Our target is a cold-shock protein, with this sequence: MATGTVKWFNATKGFGFIQPDAGGADVFVHISAVERAGLRSLADGQKVSYEVEQDRRTGKSSAGNLQAI

Our starting binder is an antibody Fv, numbered sequentially along each chain: VH: EVQLVQSGAEVKKPGSSVKVSCKASGYTSTDGLTHWVRQAPGQGLEWIGYINLLFGITKYAQKFQGRVTLTSDKSTSTAYMELSSLRSEDTAVYYCARRIRRRWGFGVWGQGTTVTVSS VL: DIQMTQSPSSLSASVGDRVTITCRASEHIENFVSWYQQKPGKVPKLLIYNADDLLEGVPSRFSGSGSGTDFTLTISSLQPEDVATYYCQHDKTPPYTFGQGTRLEIK

Here is the predicted structure of the unmutated complex.
Amino acid sequence: MATGTVKWFNATKGFGFIQPDAGGADVFVHISAVERAGLRSLADGQKVSYEVEQDRRTGKSSAGNLQAI
Amino acid sequence: EVQLVQSGAEVKKPGSSVKVSCKASGYTSTDGLTHWVRQAPGQGLEWIGYINLLFGITKYAQKFQGRVTLTSDKSTSTAYMELSSLRSEDTAVYYCARRIRRRWGFGVWGQGTTVTVSS
Amino acid sequence: DIQMTQSPSSLSASVGDRVTITCRASEHIENFVSWYQQKPGKVPKLLIYNADDLLEGVPSRFSGSGSGTDFTLTISSLQPEDVATYYCQHDKTPPYTFGQGTRLEIK
């Protein structure tokens, strides 16, 4: 489980980025993960917990198991 | 088809605590949130808070902050609401509720648990 | 916190009448409104979500509209079984507050 701060999120485009508390590259978050967390959207500066998930075919990482904290 | 079954009615004295359970059955994929709502006699619906059943992350309405504790047991698919320092104005029916898959709003409701606080 | 204010608080209408209940949010909430029906002694029942999406199994005489701050629930032709209290609720950000309710009776 990781924690971070929402850098920005665009509900119309359906994605955004989380700045990890531990540092490193921003983490992609898709609106589907936000909706699975019971949230309509994310606000800039919102604190979240998540798990980094990786698509094995593309190597791209995204936030899963998202929760507002 | 999801069902929420709540624990039975409670009669409590002022200053005590009550713990209400809400067991989900037949459930699979939703956001994992169980919401708690109360309704005092003759009054409207009042949102208390939610808990994520899997991770235990909670949110509370400010009015209940410090008196309500939501917990969960994911092995039994059960959410719990504990309300402490009970007062007569806490007399109400307490509901748990969840979303239906792919819908917003609270589409699944428990049957309600009547909590009566009297001396 | 976002407040939801329903109007009217109660109303009385005849079978066959068109009934309109309104709900106003204290700030812009997109279309993030649900409507519930609660009959005496029963649990609340979801009718509409996203302001205008009718839940499966809900009679088509029920409809919702609105966006932003002003929302309506409409019953196109009131039936005897529609006697209930109706609540709006937003789900934009916690707390997910309800309106105070509108009690609907048959004349």

The site centres on the target's helical E35, R36 and A37 and the loop that follows, G38 to A43. It also takes in Q46 on a strand, and loop residues A11, T12 and Q67 to I69. Every structure here is computed, as is every verdict on whether binding rises, falls or holds. Each variant is compared with the baseline, the best design so far. Our starting baseline has no reliable pose, so we cannot say what its residues touch.

We begin in CDR-H3 with VH R99H. With this mutation, the binder is predicted to bind less readily. The pose remains uncertain, so contacts offer no explanation, and the arginine stays.

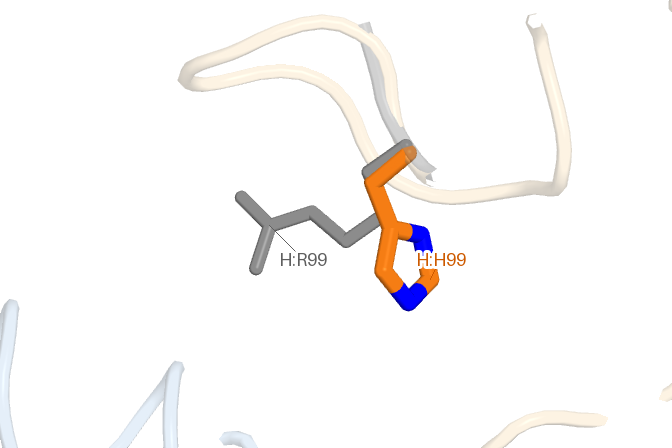
VH R99H, with the old binder laid onto the new pose and no target residue close enough to draw; close-ups show old side chains in gray, new ones in orange and target residues in blue. These views use one predicted model apiece and draw its polar contacts as dashes; the text goes by what most predictions agree on, which may be fewer bonds.

Next we combine VH D31N and L33Q in CDR-H1 with VH I57L in CDR-H2. Once these are in the sequence, predicted affinity is about the same. We do get contacts: VH N31 grazes target N65, VH Q33 hydrogen-bonds to the backbone of target A37, and VH L57 lies against target Q67 and I69, with a backbone hydrogen bond to Q67. These bring no clear advantage, and the baseline stands.

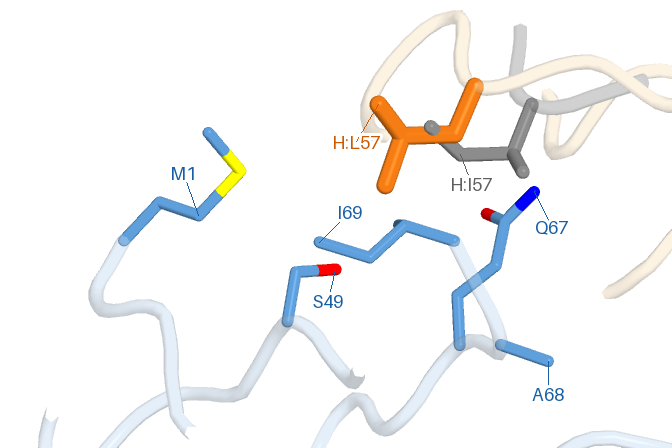
VH I57L with target M1, S49, Q67, A68 and I69.

In CDR-L1, VL F32L trades an aromatic ring for a branched side chain. Should we make it, recognition is expected to deteriorate. With no trustworthy pose on either side, the cause is unclear. We keep phenylalanine.

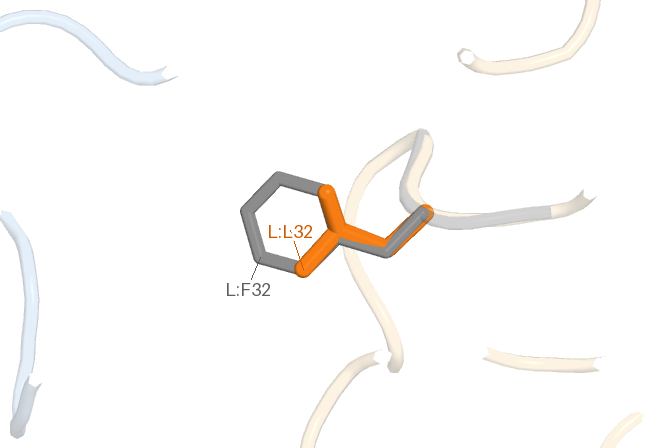
VL F32L, with the old binder laid onto the new pose and no target residue close enough to draw.

Back in CDR-H1, VH G32P replaces the most flexible residue with the most constrained. The computed result is much tighter binding. The complex now has a well-defined pose, with the proline resting on target A37. Its ring suits that small nonpolar side chain, and it may also hold the loop in a shape that fits the target. This becomes our baseline.

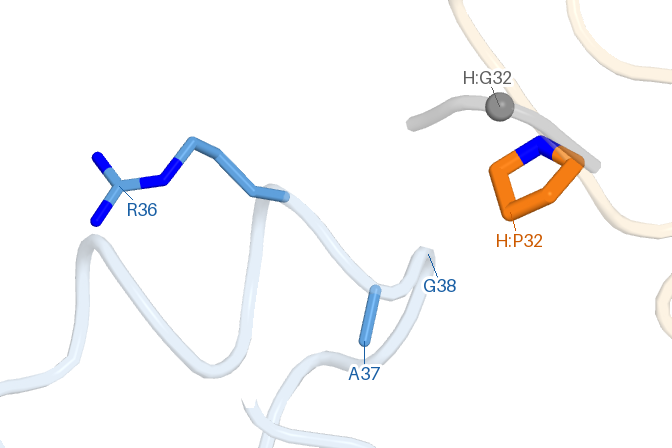
VH G32P with target R36, A37 and G38.

We can now see VL F32 lying against target A11 and R40, and VL F32Y adds a hydroxyl to it. This binder is predicted to bind less readily. Tyrosine keeps R40 but loses A11, and VL T93 comes away from target S41. Since leucine also fared worse, the position seems to prefer a plain aromatic ring, which we retain.

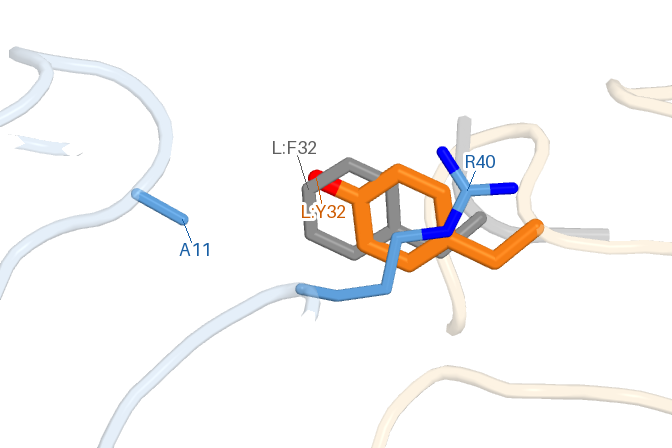
VL F32Y with target A11 and R40.

In CDR-L3, Y96 only brushes target L39. Once VL Y96Q is in place, predicted affinity is far lower. Glutamine makes no lasting contact, VL F32 loses target A11, and VL T93 loses target S41. The tyrosine probably supports the surrounding loops, so a residue can matter while hardly touching the target. It stays.

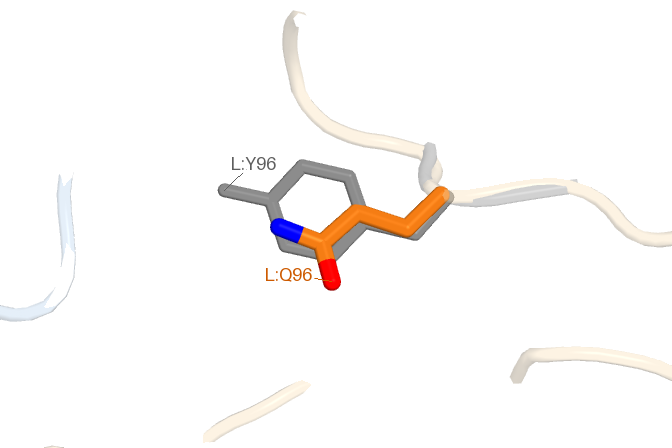
VL Y96Q, with the old binder laid onto the new pose and no target residue close enough to draw.

VH Y50V shrinks a CDR-H2 residue that sits against target L39. Should we make this mutation, recognition is expected to deteriorate sharply. Valine has no stable contact, and the pose shifts. VH P32 leaves target A37, while VL F32 and D91 lose their packing on target A11 and R40, respectively. The large ring on a hydrophobic leucine likely anchors the whole arrangement, and we keep it.

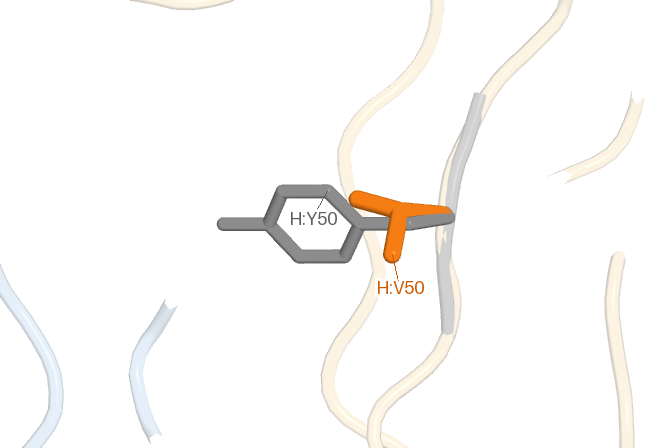
VH Y50V, with the old binder laid onto the new pose and no target residue close enough to draw.

Now take VH F55I, I57K and R99H together. In the baseline, VH F55 leans on target Q67, VH I57 covers target Q67 and I69, and VH R99 hydrogen-bonds to the backbone of target G38. The calculation gives much weaker binding, with no reliable pose. Lysine may be a poor neighbour for nonpolar I69, and histidine may fall short of G38, but we cannot divide the blame. None is carried forward.

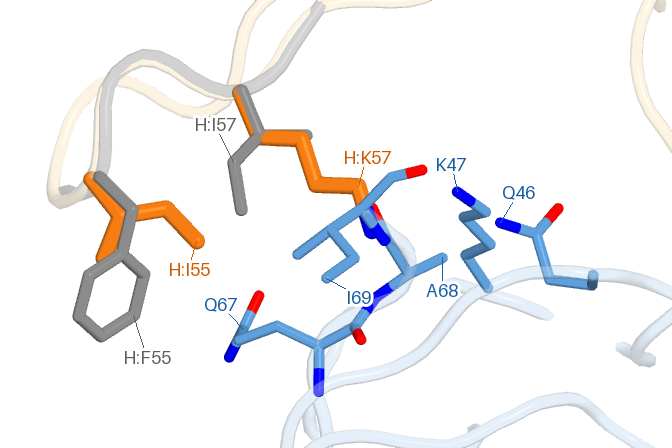
VH I57K and F55I, laid onto the earlier design's pose, with target Q46, K47, Q67, A68 and I69.

VH R99G, on its own, removes the side chain that bonds to target G38. The binder is predicted to bind far less readily, and the pose becomes uncertain. Since histidine also fared worse, arginine's reach and hydrogen-bond donors probably matter, though glycine could also loosen CDR-H3. Arginine remains.

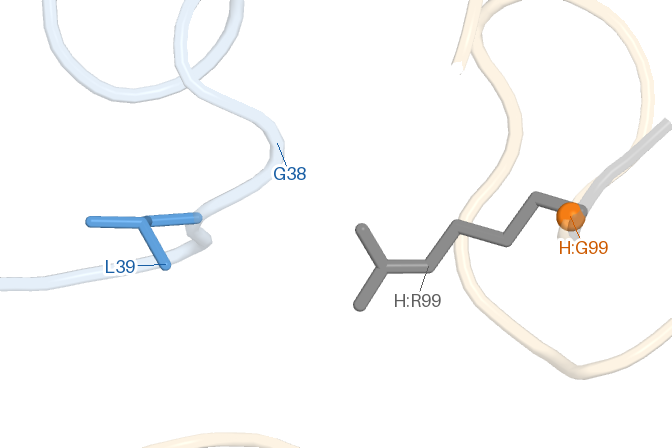
VH R99G, laid onto the earlier design's pose, with target G38 and L39.

VH L33, in CDR-H1, also meets target G38, by packing against it. Once VH L33S is introduced, predicted affinity is far lower, and no dependable pose remains. Glycine has no side chain to offer, so the binder probably has to supply the bulk. That would fit the longer glutamine being tolerated earlier, although with other mutations and on another baseline. We stay with leucine.

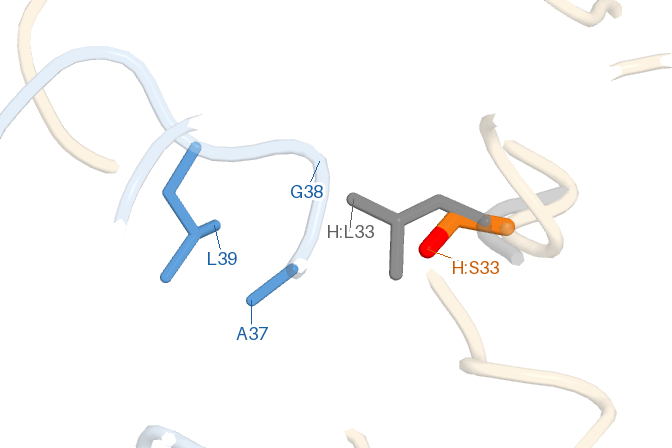
VH L33S, laid onto the earlier design's pose, with target A37, G38 and L39.

Here we combine VH I57R with VL D91W and K92L in CDR-L3. VH I57 covers target Q67 and I69, VL D91 packs and forms a salt bridge with target R40, and VL K92 skims target R40 and S41. Should all three be made, recognition is expected to deteriorate greatly. The pose is no longer credible. Losing the salt bridge and placing a charge beside I69 are both plausible causes, but neither is isolated. The baseline holds.

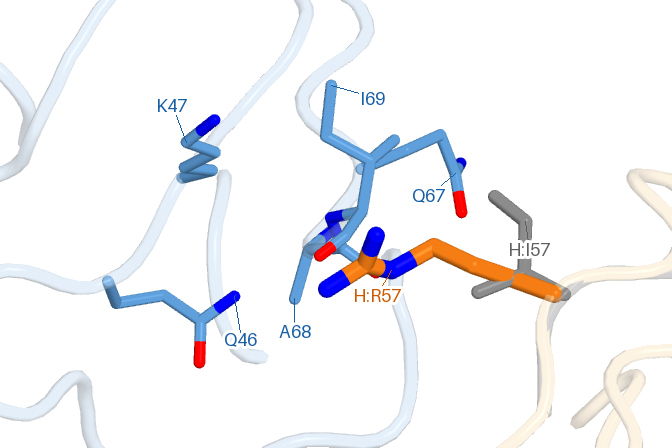
VH I57R, laid onto the earlier design's pose, with target Q46, K47, Q67, A68 and I69.

VH F55Y adds a hydroxyl to the ring resting on target Q67. The computed outcome is weaker binding. Tyrosine still rests on Q67, so the contacts do not explain the drop. Perhaps the hydroxyl sheds water without finding a partner. We keep phenylalanine.

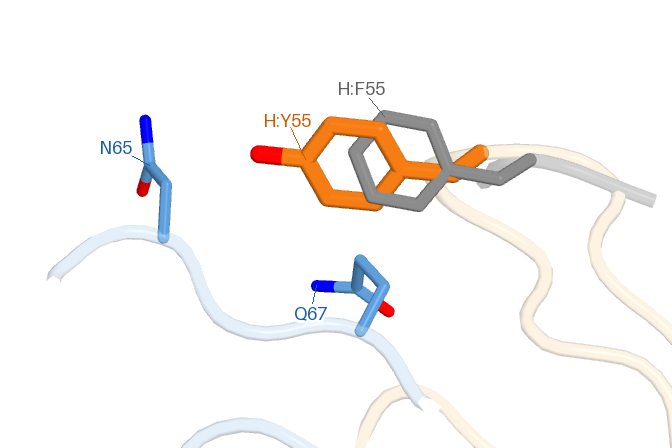
VH F55Y with target N65 and Q67.

Consider VH Y50R, VH F55L and VL D91E, at positions that meet target L39, Q67 and R40, respectively. With these, the binder is predicted to bind far less readily, and it has no convincing pose. Given the valine result, losing VH Y50 is a reasonable suspect, though the longer glutamate could also misplace the salt bridge. We adopt none of them.

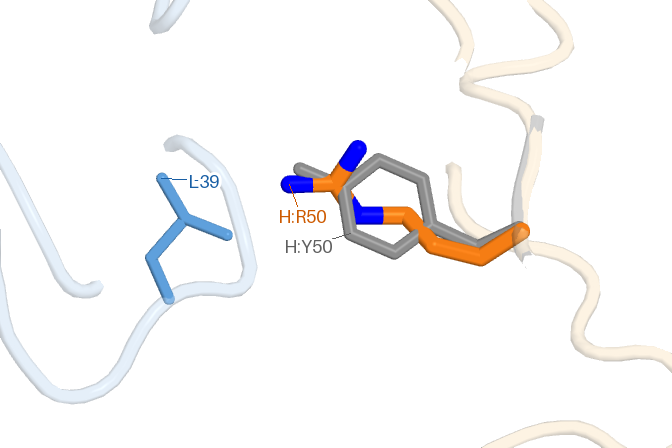
VH Y50R, laid onto the earlier design's pose, with target L39.

Another variant brings together VH D31S, VH L54K and VL T93L. VH D31 grazes target G38, VH L54 in CDR-H2 has no persistent contact, and VL T93 in CDR-L3 sits on target S41. Once these are in the sequence, predicted affinity is much higher. Neither new VH residue holds a contact, but VL L93 spreads across target S41, L42 and A43. A larger hydrophobic side chain suits that partly nonpolar stretch and may explain the gain, although no variant tests it alone. All three join the baseline.

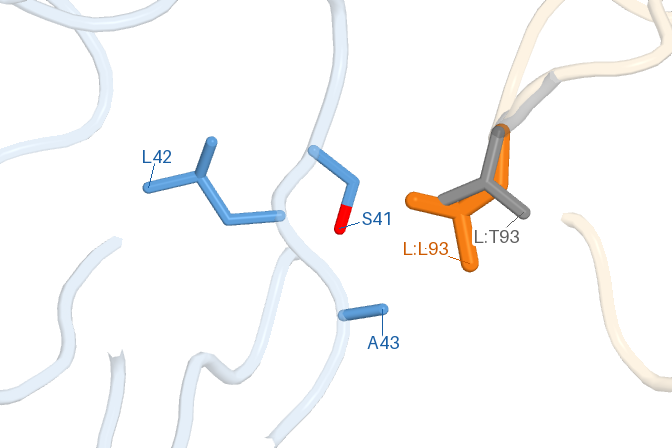
VL T93L with target S41, L42 and A43.

On this baseline we try VH F55L alone, again replacing the ring on target Q67. Should we make it, recognition is expected to continue essentially unaltered. Leucine still packs on Q67. VH P32 gains target G38 and VL K92 gains target S41, while VH N52 loses its hydrogen bond to target Q67. These changes may offset one another, and aromaticity seems dispensable here. The baseline keeps phenylalanine.

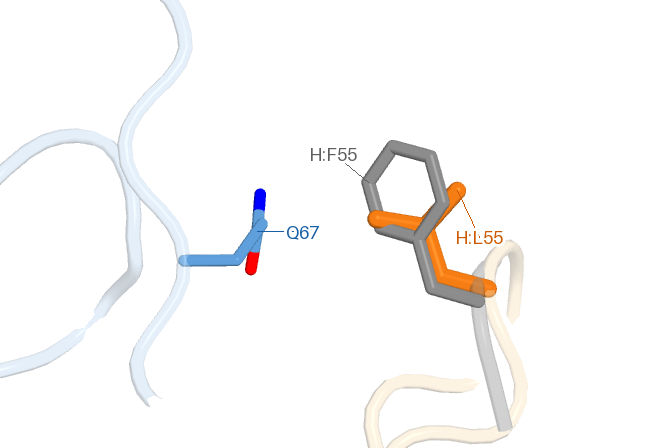
VH F55L with target Q67.

Our best design therefore carries VH D31S, G32P and L54K with VL T93L, and is predicted to bind far better than the start, through a confidently modelled interface: VH: EVQLVQSGAEVKKPGSSVKVSCKASGYTSTSPLTHWVRQAPGQGLEWIGYINLKFGITKYAQKFQGRVTLTSDKSTSTAYMELSSLRSEDTAVYYCARRIRRRWGFGVWGQGTTVTVSS VL: DIQMTQSPSSLSASVGDRVTITCRASEHIENFVSWYQQKPGKVPKLLIYNADDLLEGVPSRFSGSGSGTDFTLTISSLQPEDVATYYCQHDKLPPYTFGQGTRLEIK

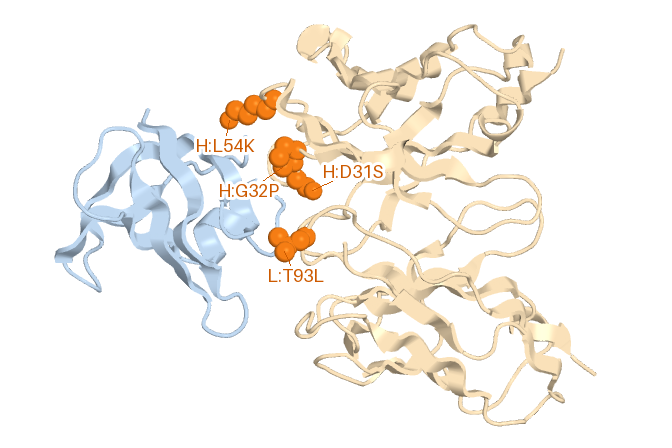
The whole final complex, with the target in pale blue, the binder in pale orange and side chains that differ from the start as orange spheres.

So what does this target want? The predictions favor covering its G38–L39 turn with substantial side chains: leucine at VH 33 and tyrosine at VH 50, alongside VH W104, which spans target E35 and G38 to R40. They favor surrounding target R40 with the acidic VL D91, the plain ring of VL F32 and a hydrogen bond from VL N50.

At the edges, the favored design places hydrophobic VL L93 over target S41 to A43, and nonpolar VH F55 and I57 against the target's Q67 and I69 patch, with leucine acceptable at VH 55. VH N52 hydrogen-bonds to target Q67, and VL E30 to target T12, though neither was varied. The predictions also favor proline at VH 32, arginine at VH 99 and tyrosine at VL 96, even though these are not among the final model's main contacts.

They argue against shrinking VH 33, VH 50, VH 99 or VL 96, against leucine at VL 32, and against adding a hydroxyl to VL F32 or VH F55. More tentatively, since these appear only in combinations, they discourage a positive charge at VH 57 and any replacement of VL D91.